Our target is a putative zinc ribbon domain-containing protein: MIFMENFENQKFCQSCAMPMTEELYGTNADGSKNDEYCIYCFKDGEFTSDMTMEEMMNFCIEKMVEVHPEMDKEEASKMMNEVFPMLKRWAKD

Our starting binder is a nanobody: QLQLVESGGGLVQAGGSMRLSCAASRNIVSYAVGWHRQAPGKQRELVAKIFVFATFYADSVKGRFTISRDNTKNTVYLQMNSLKVEDTAVYYCAAVDFFDGREYWGQGTQVTVSS

Structure prediction before any mutation:
């Protein structure tokens, strides 16, 4: 039958919530790959932007709607509001 | 620079099933990937689209078609069941990069449903 994407083994960027494979992993200061953050969020051991959690989340929601305008924006926003506070970059101690 | 190659099309009897594949030249986990189709004399229409968990289906195919992805193979599938003559078209795979918004298209694969 139809093969669904396997998310239980999927790495997600702990800054922007996007799924990633090794090609999208960020980089540490020593050039090694970082499997917690994507290359667009984390490069050379540093975050690439100083956005707040809310700013990053809203940016990602807008980009999701741009690439998938058929998506229910309210449902996407609800999911992102539930996920973002749990991400390592944004989680409070 | 992203290349998409469709395969799996061909001739099938009405009521039958067929699976299309869209193979990408690199990782596409962050892309919104869709199947479009164009029948002779008609405008191209979006059939199904997948982005992360979110899927979309045109009303004409709901319940019969399923879009899925296998990120280990950089491939998106369209499983087409209960095929109708009206599903006859060239099927195109298209992908839009979440990060830069660039759009890429495959060459298309013919699906012909005979009665």
């Amino acid at each position: 039958m139809i093969f669904m994407e396997n998310f239980e083994n999927q790495k997600f960027c702990q800054s922007c919530a996007m799924p990633m494979t090794e090609e999208l992993y960020g980089t540490n200061a020593d050039g090694s790959k970082n499997d917690e953050y994507c290359i667009y969020c984390f490069k050379d051991g540093e975050f690439t932007s100083d956005m707040t959690m809310e700013e990053m989340m809203n940016f990602c929601i807008e980009k999701m709607v741009e690439v998938h305008p058929e998506m229910d924006k309210e449902e996407a926003s609800k999911m992102m509001n539930e996920v973002f506070p749990m991400l390592k970059r944004w989680a409070k101690d | 620079q992203l290349q998409l190659v469709e395969s799996g099309g061909g001739l099938v009897q009405a009521g039958g099933s067929m699976r299309l594949s869209c193979a990408a030249s690199r990782n596409i986990v962050s892309y919104a990937v869709g199947w479009h189709r164009q029948a002779p004399g008609k405008q191209r229409e979006l059939v199904a689209k997948i982005f992360v968990f979110a899927t979309f289906y045109a009303d004409s195919v709901k319940g019969r078609f399923t879009i899925s992805r296998d990120n280990t193979k950089n491939t998106v599938y369209l499983q087409m069941n209960s095929l109708k003559v009206e599903d006859t078209a060239v099927y195109y795979c298209a992908a839009v990069d979440f990060f830069d918004g660039r759009e890429y298209w495959g060459q298309g694969t013919q699906v012909t449903v005979s009665s």

Residues are numbered sequentially along each chain, not by an antibody scheme. The structures and binding changes we follow are computed predictions, with nothing measured in the lab.

Let's begin with the site. The target offers a methionine-rich surface, with loop residues M18, P19 and M71 alongside helical M64, V67 and M79. Its K63, H68 and E70 add polar chemistry. The binder meets this surface mainly through CDR2 and CDR3, and the starting design is the current lead.

## Variant 1: V96F+F98I

Given V96F+F98I, predicted binding drops. In the current lead's CDR3, V96 rests on target V67, while F98 lies against target M18, C60, K63 and M64. The variant has no reliable pose, so we can only suspect that moving the aromatic ring spoils the fit. We keep neither substitution.

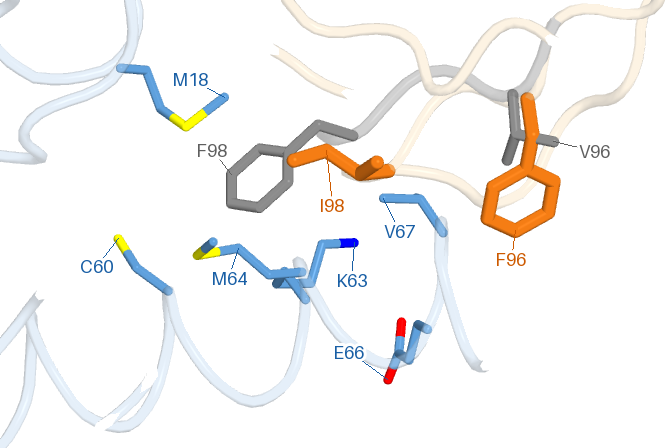
V96F+F98I is overlaid on the earlier pose, with old side chains gray, new ones orange, and target residues including M18, M64 and V67 blue. These views use one predicted model apiece and draw its polar contacts as dashes; the discussion ignores those that don't recur across predictions.

## Variant 2: A54M+V96I

For A54M+V96I, the predicted call is far better. In CDR2, A54 touches only target M71, whereas methionine also reaches M64 and M79. Binder I96 stays on target V67 with slightly more bulk. Fuller hydrophobic packing is a plausible reason, though we cannot divide the credit. This becomes the current lead.

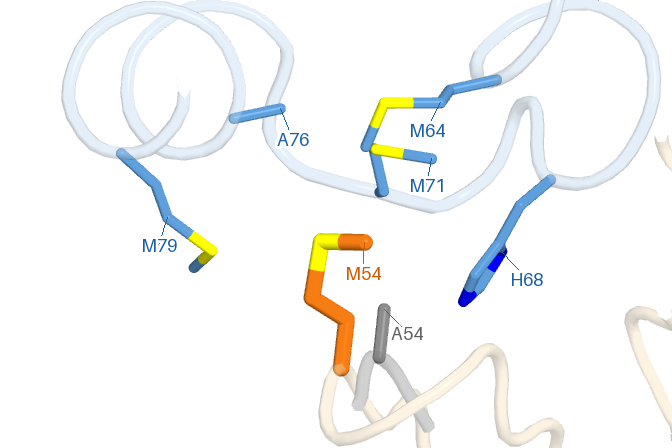
A54M is shown with target M64, M71 and M79.

## Variant 3: S30P+F56Y

If the binder is given S30P+F56Y, it is expected to bind worse. In CDR1, S30 only grazes the target, while proline meets target Q10, P19, M20 and T21. Either ring at binder position 56 contacts target E70. But the pose shifts, and binder N27, V29 and A32 lose packing, which may outweigh new hydrogen bonds elsewhere. The current lead stands.

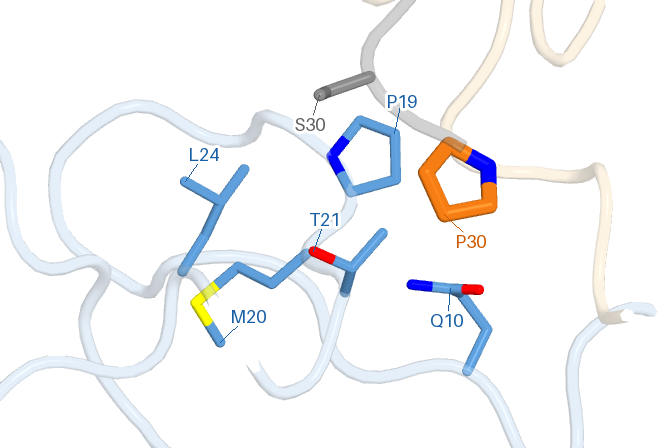
S30P is shown with target Q10, P19, M20 and T21.

## Variant 4: V29L+M54I

Swapping in V29L+M54I leaves a far weaker predicted binder. Binder V29 normally touches target F7 and P19, and M54 lies among the target's methionines. Both replacements remain hydrophobic, so shape may be the trouble, but the variant cannot be placed with confidence. We leave it behind.

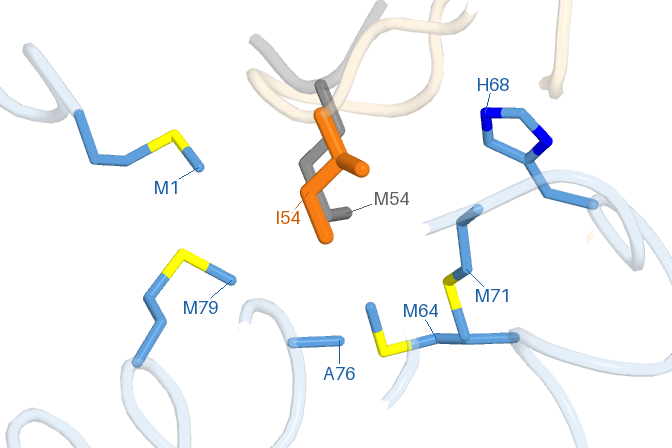
M54I is shown with target M64, M71 and M79.

## Variant 5: N27S+V29M

With N27S+V29M, modelled binding falls. Binder position 27 keeps touching target T21, and methionine at 29 adds target Q10 to valine's F7 and P19. These contacts don't explain the loss, and we keep the current lead.

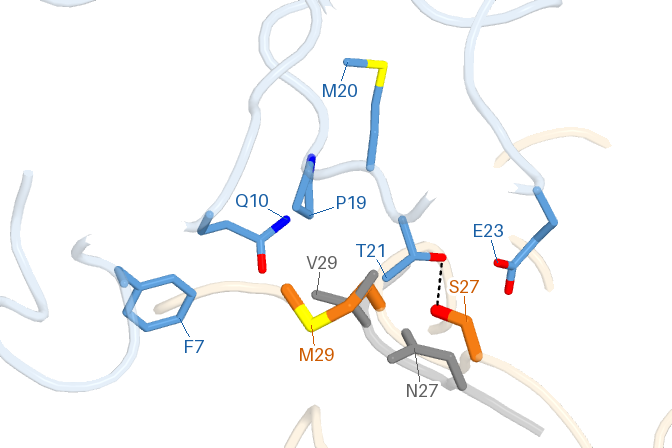
N27S+V29M is shown with target F7, Q10, P19 and T21.

## Variant 6: F51S+V52S+F99Y

For F51S+V52S+F99Y, the computed verdict is better. Binder position 51 trades packing against target M18, M64 and H68 for a hydrogen bond to H68. Serine at 52 keeps valine's contact with target P19, adds F12 and hydrogen-bonds to Q10.

In CDR3, Y99 retains the ring's contacts with target M18, L24, C38 and Y40, and now hydrogen-bonds to the backbone of M18 and P19. Each new hydroxyl appears to find a partner, perhaps offsetting binder F98's lost hold on target K63. We carry all three forward.

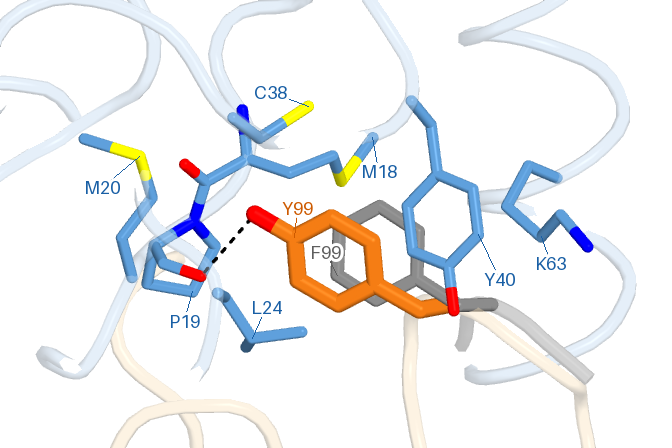
F99Y is shown with target M18, P19, L24 and Y40.

## Variant 7: S30P+S52L+Y99F

Give the binder S30P+S52L+Y99F, and it is predicted to bind far worse. Proline firms up a glancing contact with target L24, and leucine adds target F7. However, binder position 52 loses its hydrogen bond to target Q10, and 99 loses those to target M18, P19 and K63. Extra packing seems a poor exchange for these bonds. Nothing is kept.

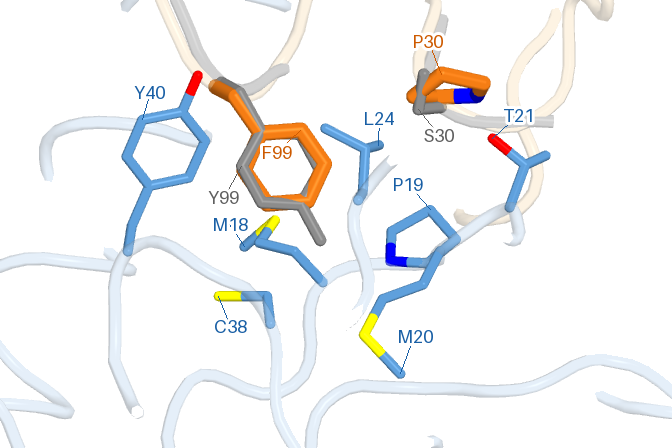
S30P+Y99F is shown with target M18, P19 and L24.

## Variant 8: F56Y+Y99F

Swapping in F56Y+Y99F weakens predicted binding. Binder position 56 stays against target E70. Phenylalanine at 99 preserves most of tyrosine's packing but again lacks its hydrogen bonds, which makes the missing hydroxyl our main suspect. The current lead stays.

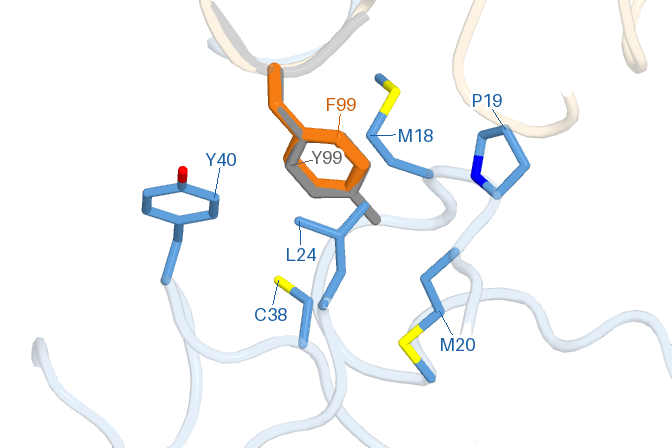
Y99F is shown with target M18, P19, C38 and Y40.

## Variant 9: S51R+F53G+M54Y

Given S51R+F53G+M54Y, computed binding drops sharply. In the current lead, S51 bonds to target H68, F53 spans target M18, P19, M64, M79 and M80, and M54 touches target H68 and M71. Removing that ring while enlarging its neighbours could create both a cavity and crowding, though we have no dependable pose to check. We discard it.

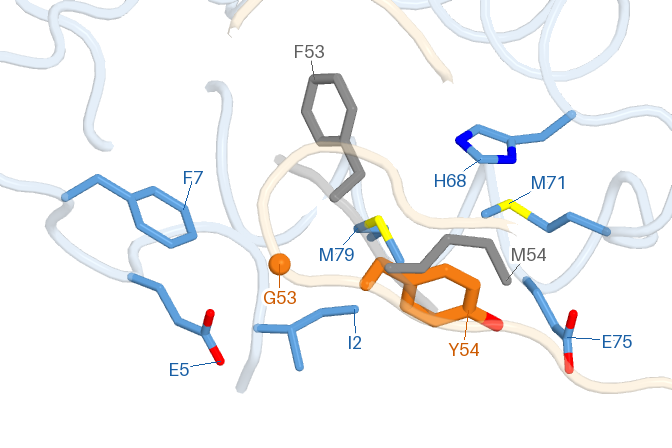
F53G+M54Y is overlaid on the earlier pose with target H68, M71 and M79.

## Variant 10: F56Y+D100T

For F56Y+D100T, the predicted call is no real difference. Binder position 56 still meets target E70, and 100 goes from no stable contact to brushing target K63. Tyrosine at 56 therefore looks tolerable, which strengthens our suspicion of Y99F in variant 8. The current lead is unchanged.

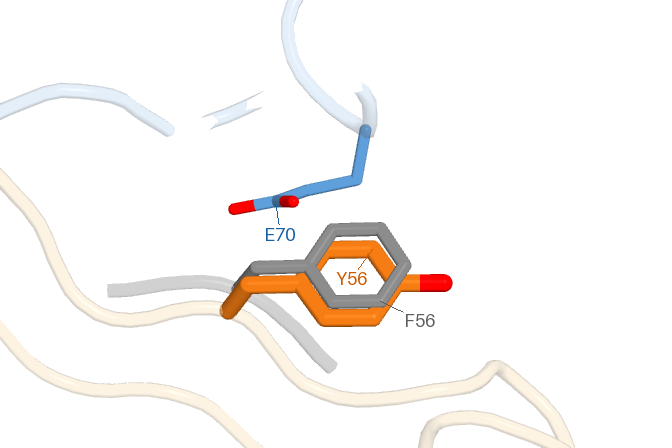
F56Y is shown with target E70.

## Variant 11: T55I+G101L

If the binder receives T55I+G101L, it is expected to bind better. Position 55 only skims target I2, before and after. Glycine at 101 has no lasting contact, but leucine lies against target E66, whose side-chain carbons can support nonpolar packing. Binder F98 also regains its backbone hydrogen bond to target K63. This becomes the current lead.

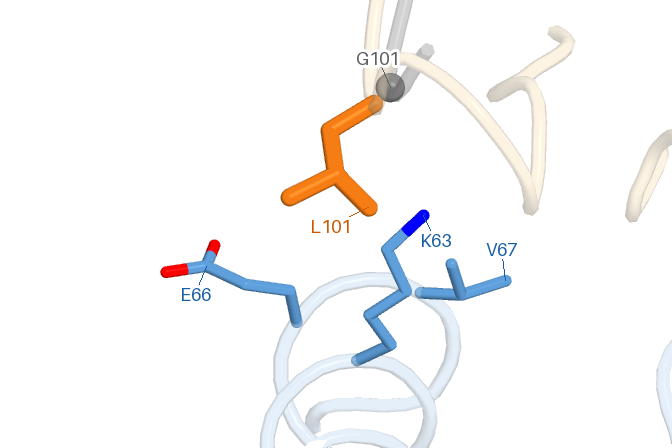
G101L is shown with target K63, E66 and V67.

## Variant 12: K49G+F56L

Swapping in K49G+F56L leaves a much weaker modelled binder. Binder K49 hydrogen-bonds to the backbone of target V67, leans on H68 and forms a salt bridge with E70. Glycine offers none of that. The pose moves, and binder position 56 leaves target E70 for I39. We have probably removed an anchor, and we keep neither substitution.

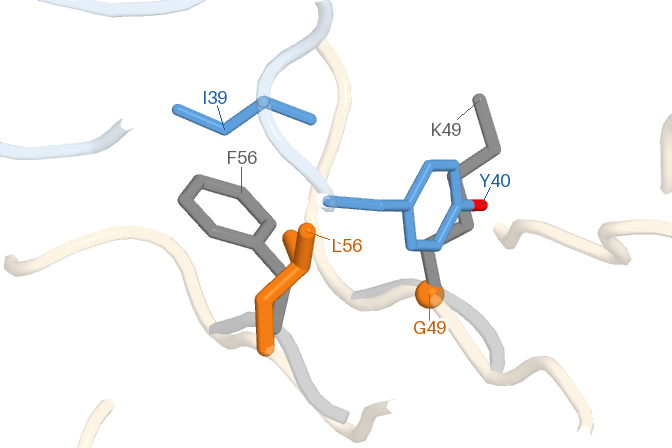
K49G+F56L is shown with target I39 and Y40, the old binder overlaid on the new pose.

## Variant 13: A32Y+Y99W+L101Y

With A32Y+Y99W+L101Y, predicted binding falls steeply. Beforehand, binder A32 grazes target V67 and H68, Y99 bonds to the target's backbone, and L101 meets target E66. All three side chains grow, and tryptophan lacks the hydroxyl. Crowding is plausible, but no trustworthy pose emerges. The current lead holds.

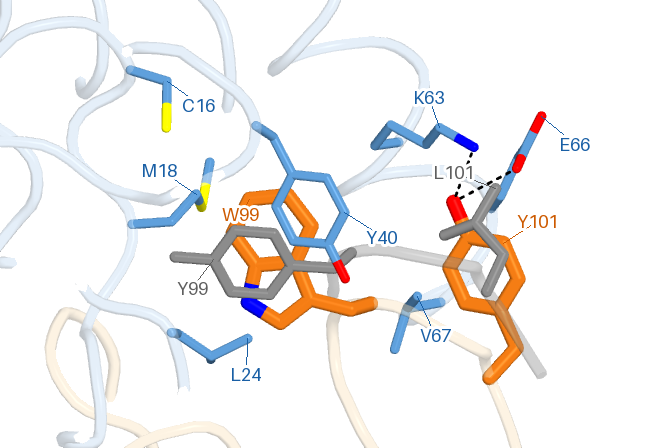
Y99W+L101Y is shown with target M18, Y40, K63 and E66.

## Variant 14: M54A+I55T

For M54A+I55T, the computed verdict is about the same. Alanine gives up methionine's contact with target M1 and hardly reaches H68 and M71, while threonine loses a faint touch on target I2. Both reversions seem affordable here, hinting that their partners, V96I and G101L, mattered more in the earlier gains. We retain the current lead.

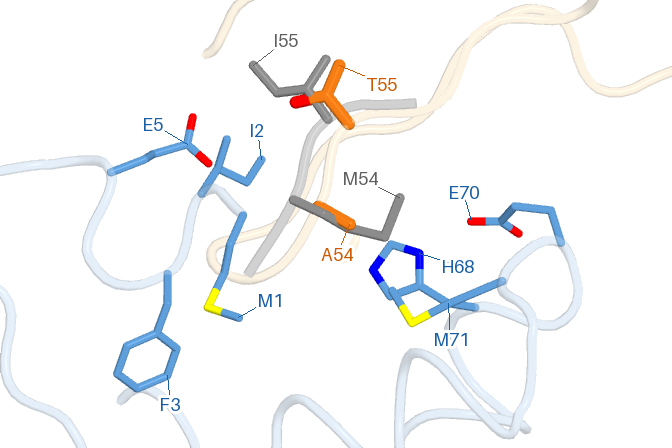
M54A+I55T is shown with target M1, I2, H68 and M71.

## Variant 15: S52N+Y57N+L101R

Give the binder S52N+Y57N+L101R, and it is predicted to bind worse. Arginine at 101 adds a salt bridge to target E66, but asparagine at 52 loses the hydrogen bond to target Q10. Binder position 57 has no steady contact either way, though it could influence the binder's own structure. The new charge pair doesn't rescue the combination, so we set it aside.

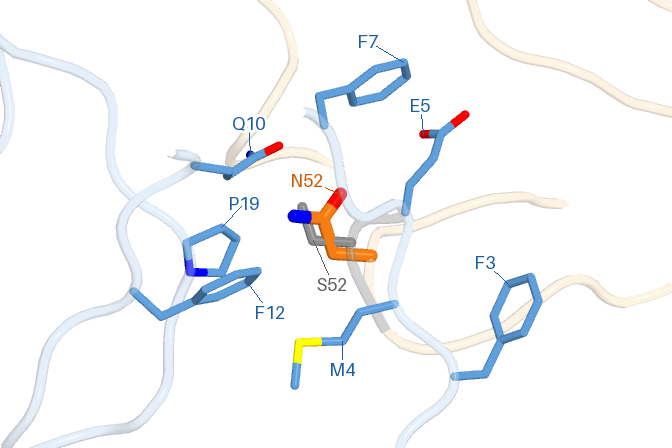
S52N is shown with target Q10, F12 and P19.

## Variant 16: F53Y+M54E

Swapping in F53Y+M54E leaves a far weaker predicted binder. Binder F53 sits among target M4, F12, M18, P19, M64, M79 and M80, with M54 against target M1, H68 and M71. A hydroxyl and a charge may be costly in such oily surroundings, although the variant's pose is too uncertain to tell. Neither is kept.

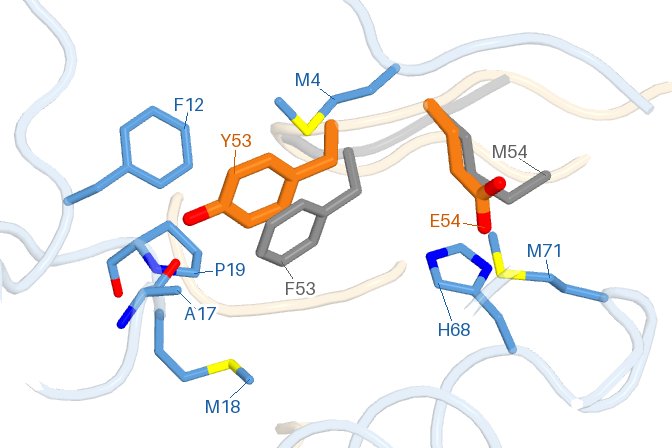
F53Y+M54E is overlaid on the earlier pose with target F12, M18, H68 and M71.

## What this target wants

The best design is variant 11, predicted to bind far better than the start, and it carries F51S+V52S+A54M+T55I+V96I+F99Y+G101L: QLQLVESGGGLVQAGGSMRLSCAASRNIVSYAVGWHRQAPGKQRELVAKISSFMIFYADSVKGRFTISRDNTKNTVYLQMNSLKVEDTAVYYCAAIDFYDLREYWGQGTQVTVSS

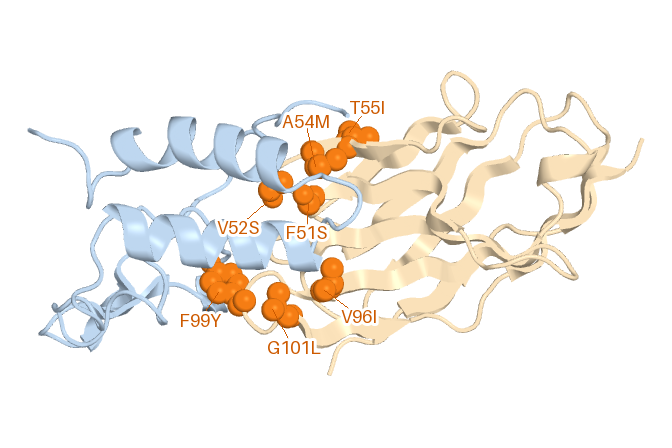
The final complex shows the target in pale blue and the binder in pale orange, with side chains changed from the start as orange spheres.

So what do we take away? The predictions favor a hydrophobic centre, with binder F53 and F98 against the target's methionines and I96 on target V67. Around it they favor well-placed polar groups: binder K49 paired with target E70, small serines at 51 and 52 for target H68 and Q10, and tyrosine at 99 for the backbone of target M18 and P19. Leucine at binder position 101 appears to add useful packing, while 55 and 100 look forgiving.

The predictions disfavor combinations that strip the side chain from binder K49 or F53, sacrifice the hydrogen bonds at 52 and 99, make 53 and 54 polar, or add several bulky rings at once. Because the substitutions always come in groups, each of these single-position preferences remains an inference.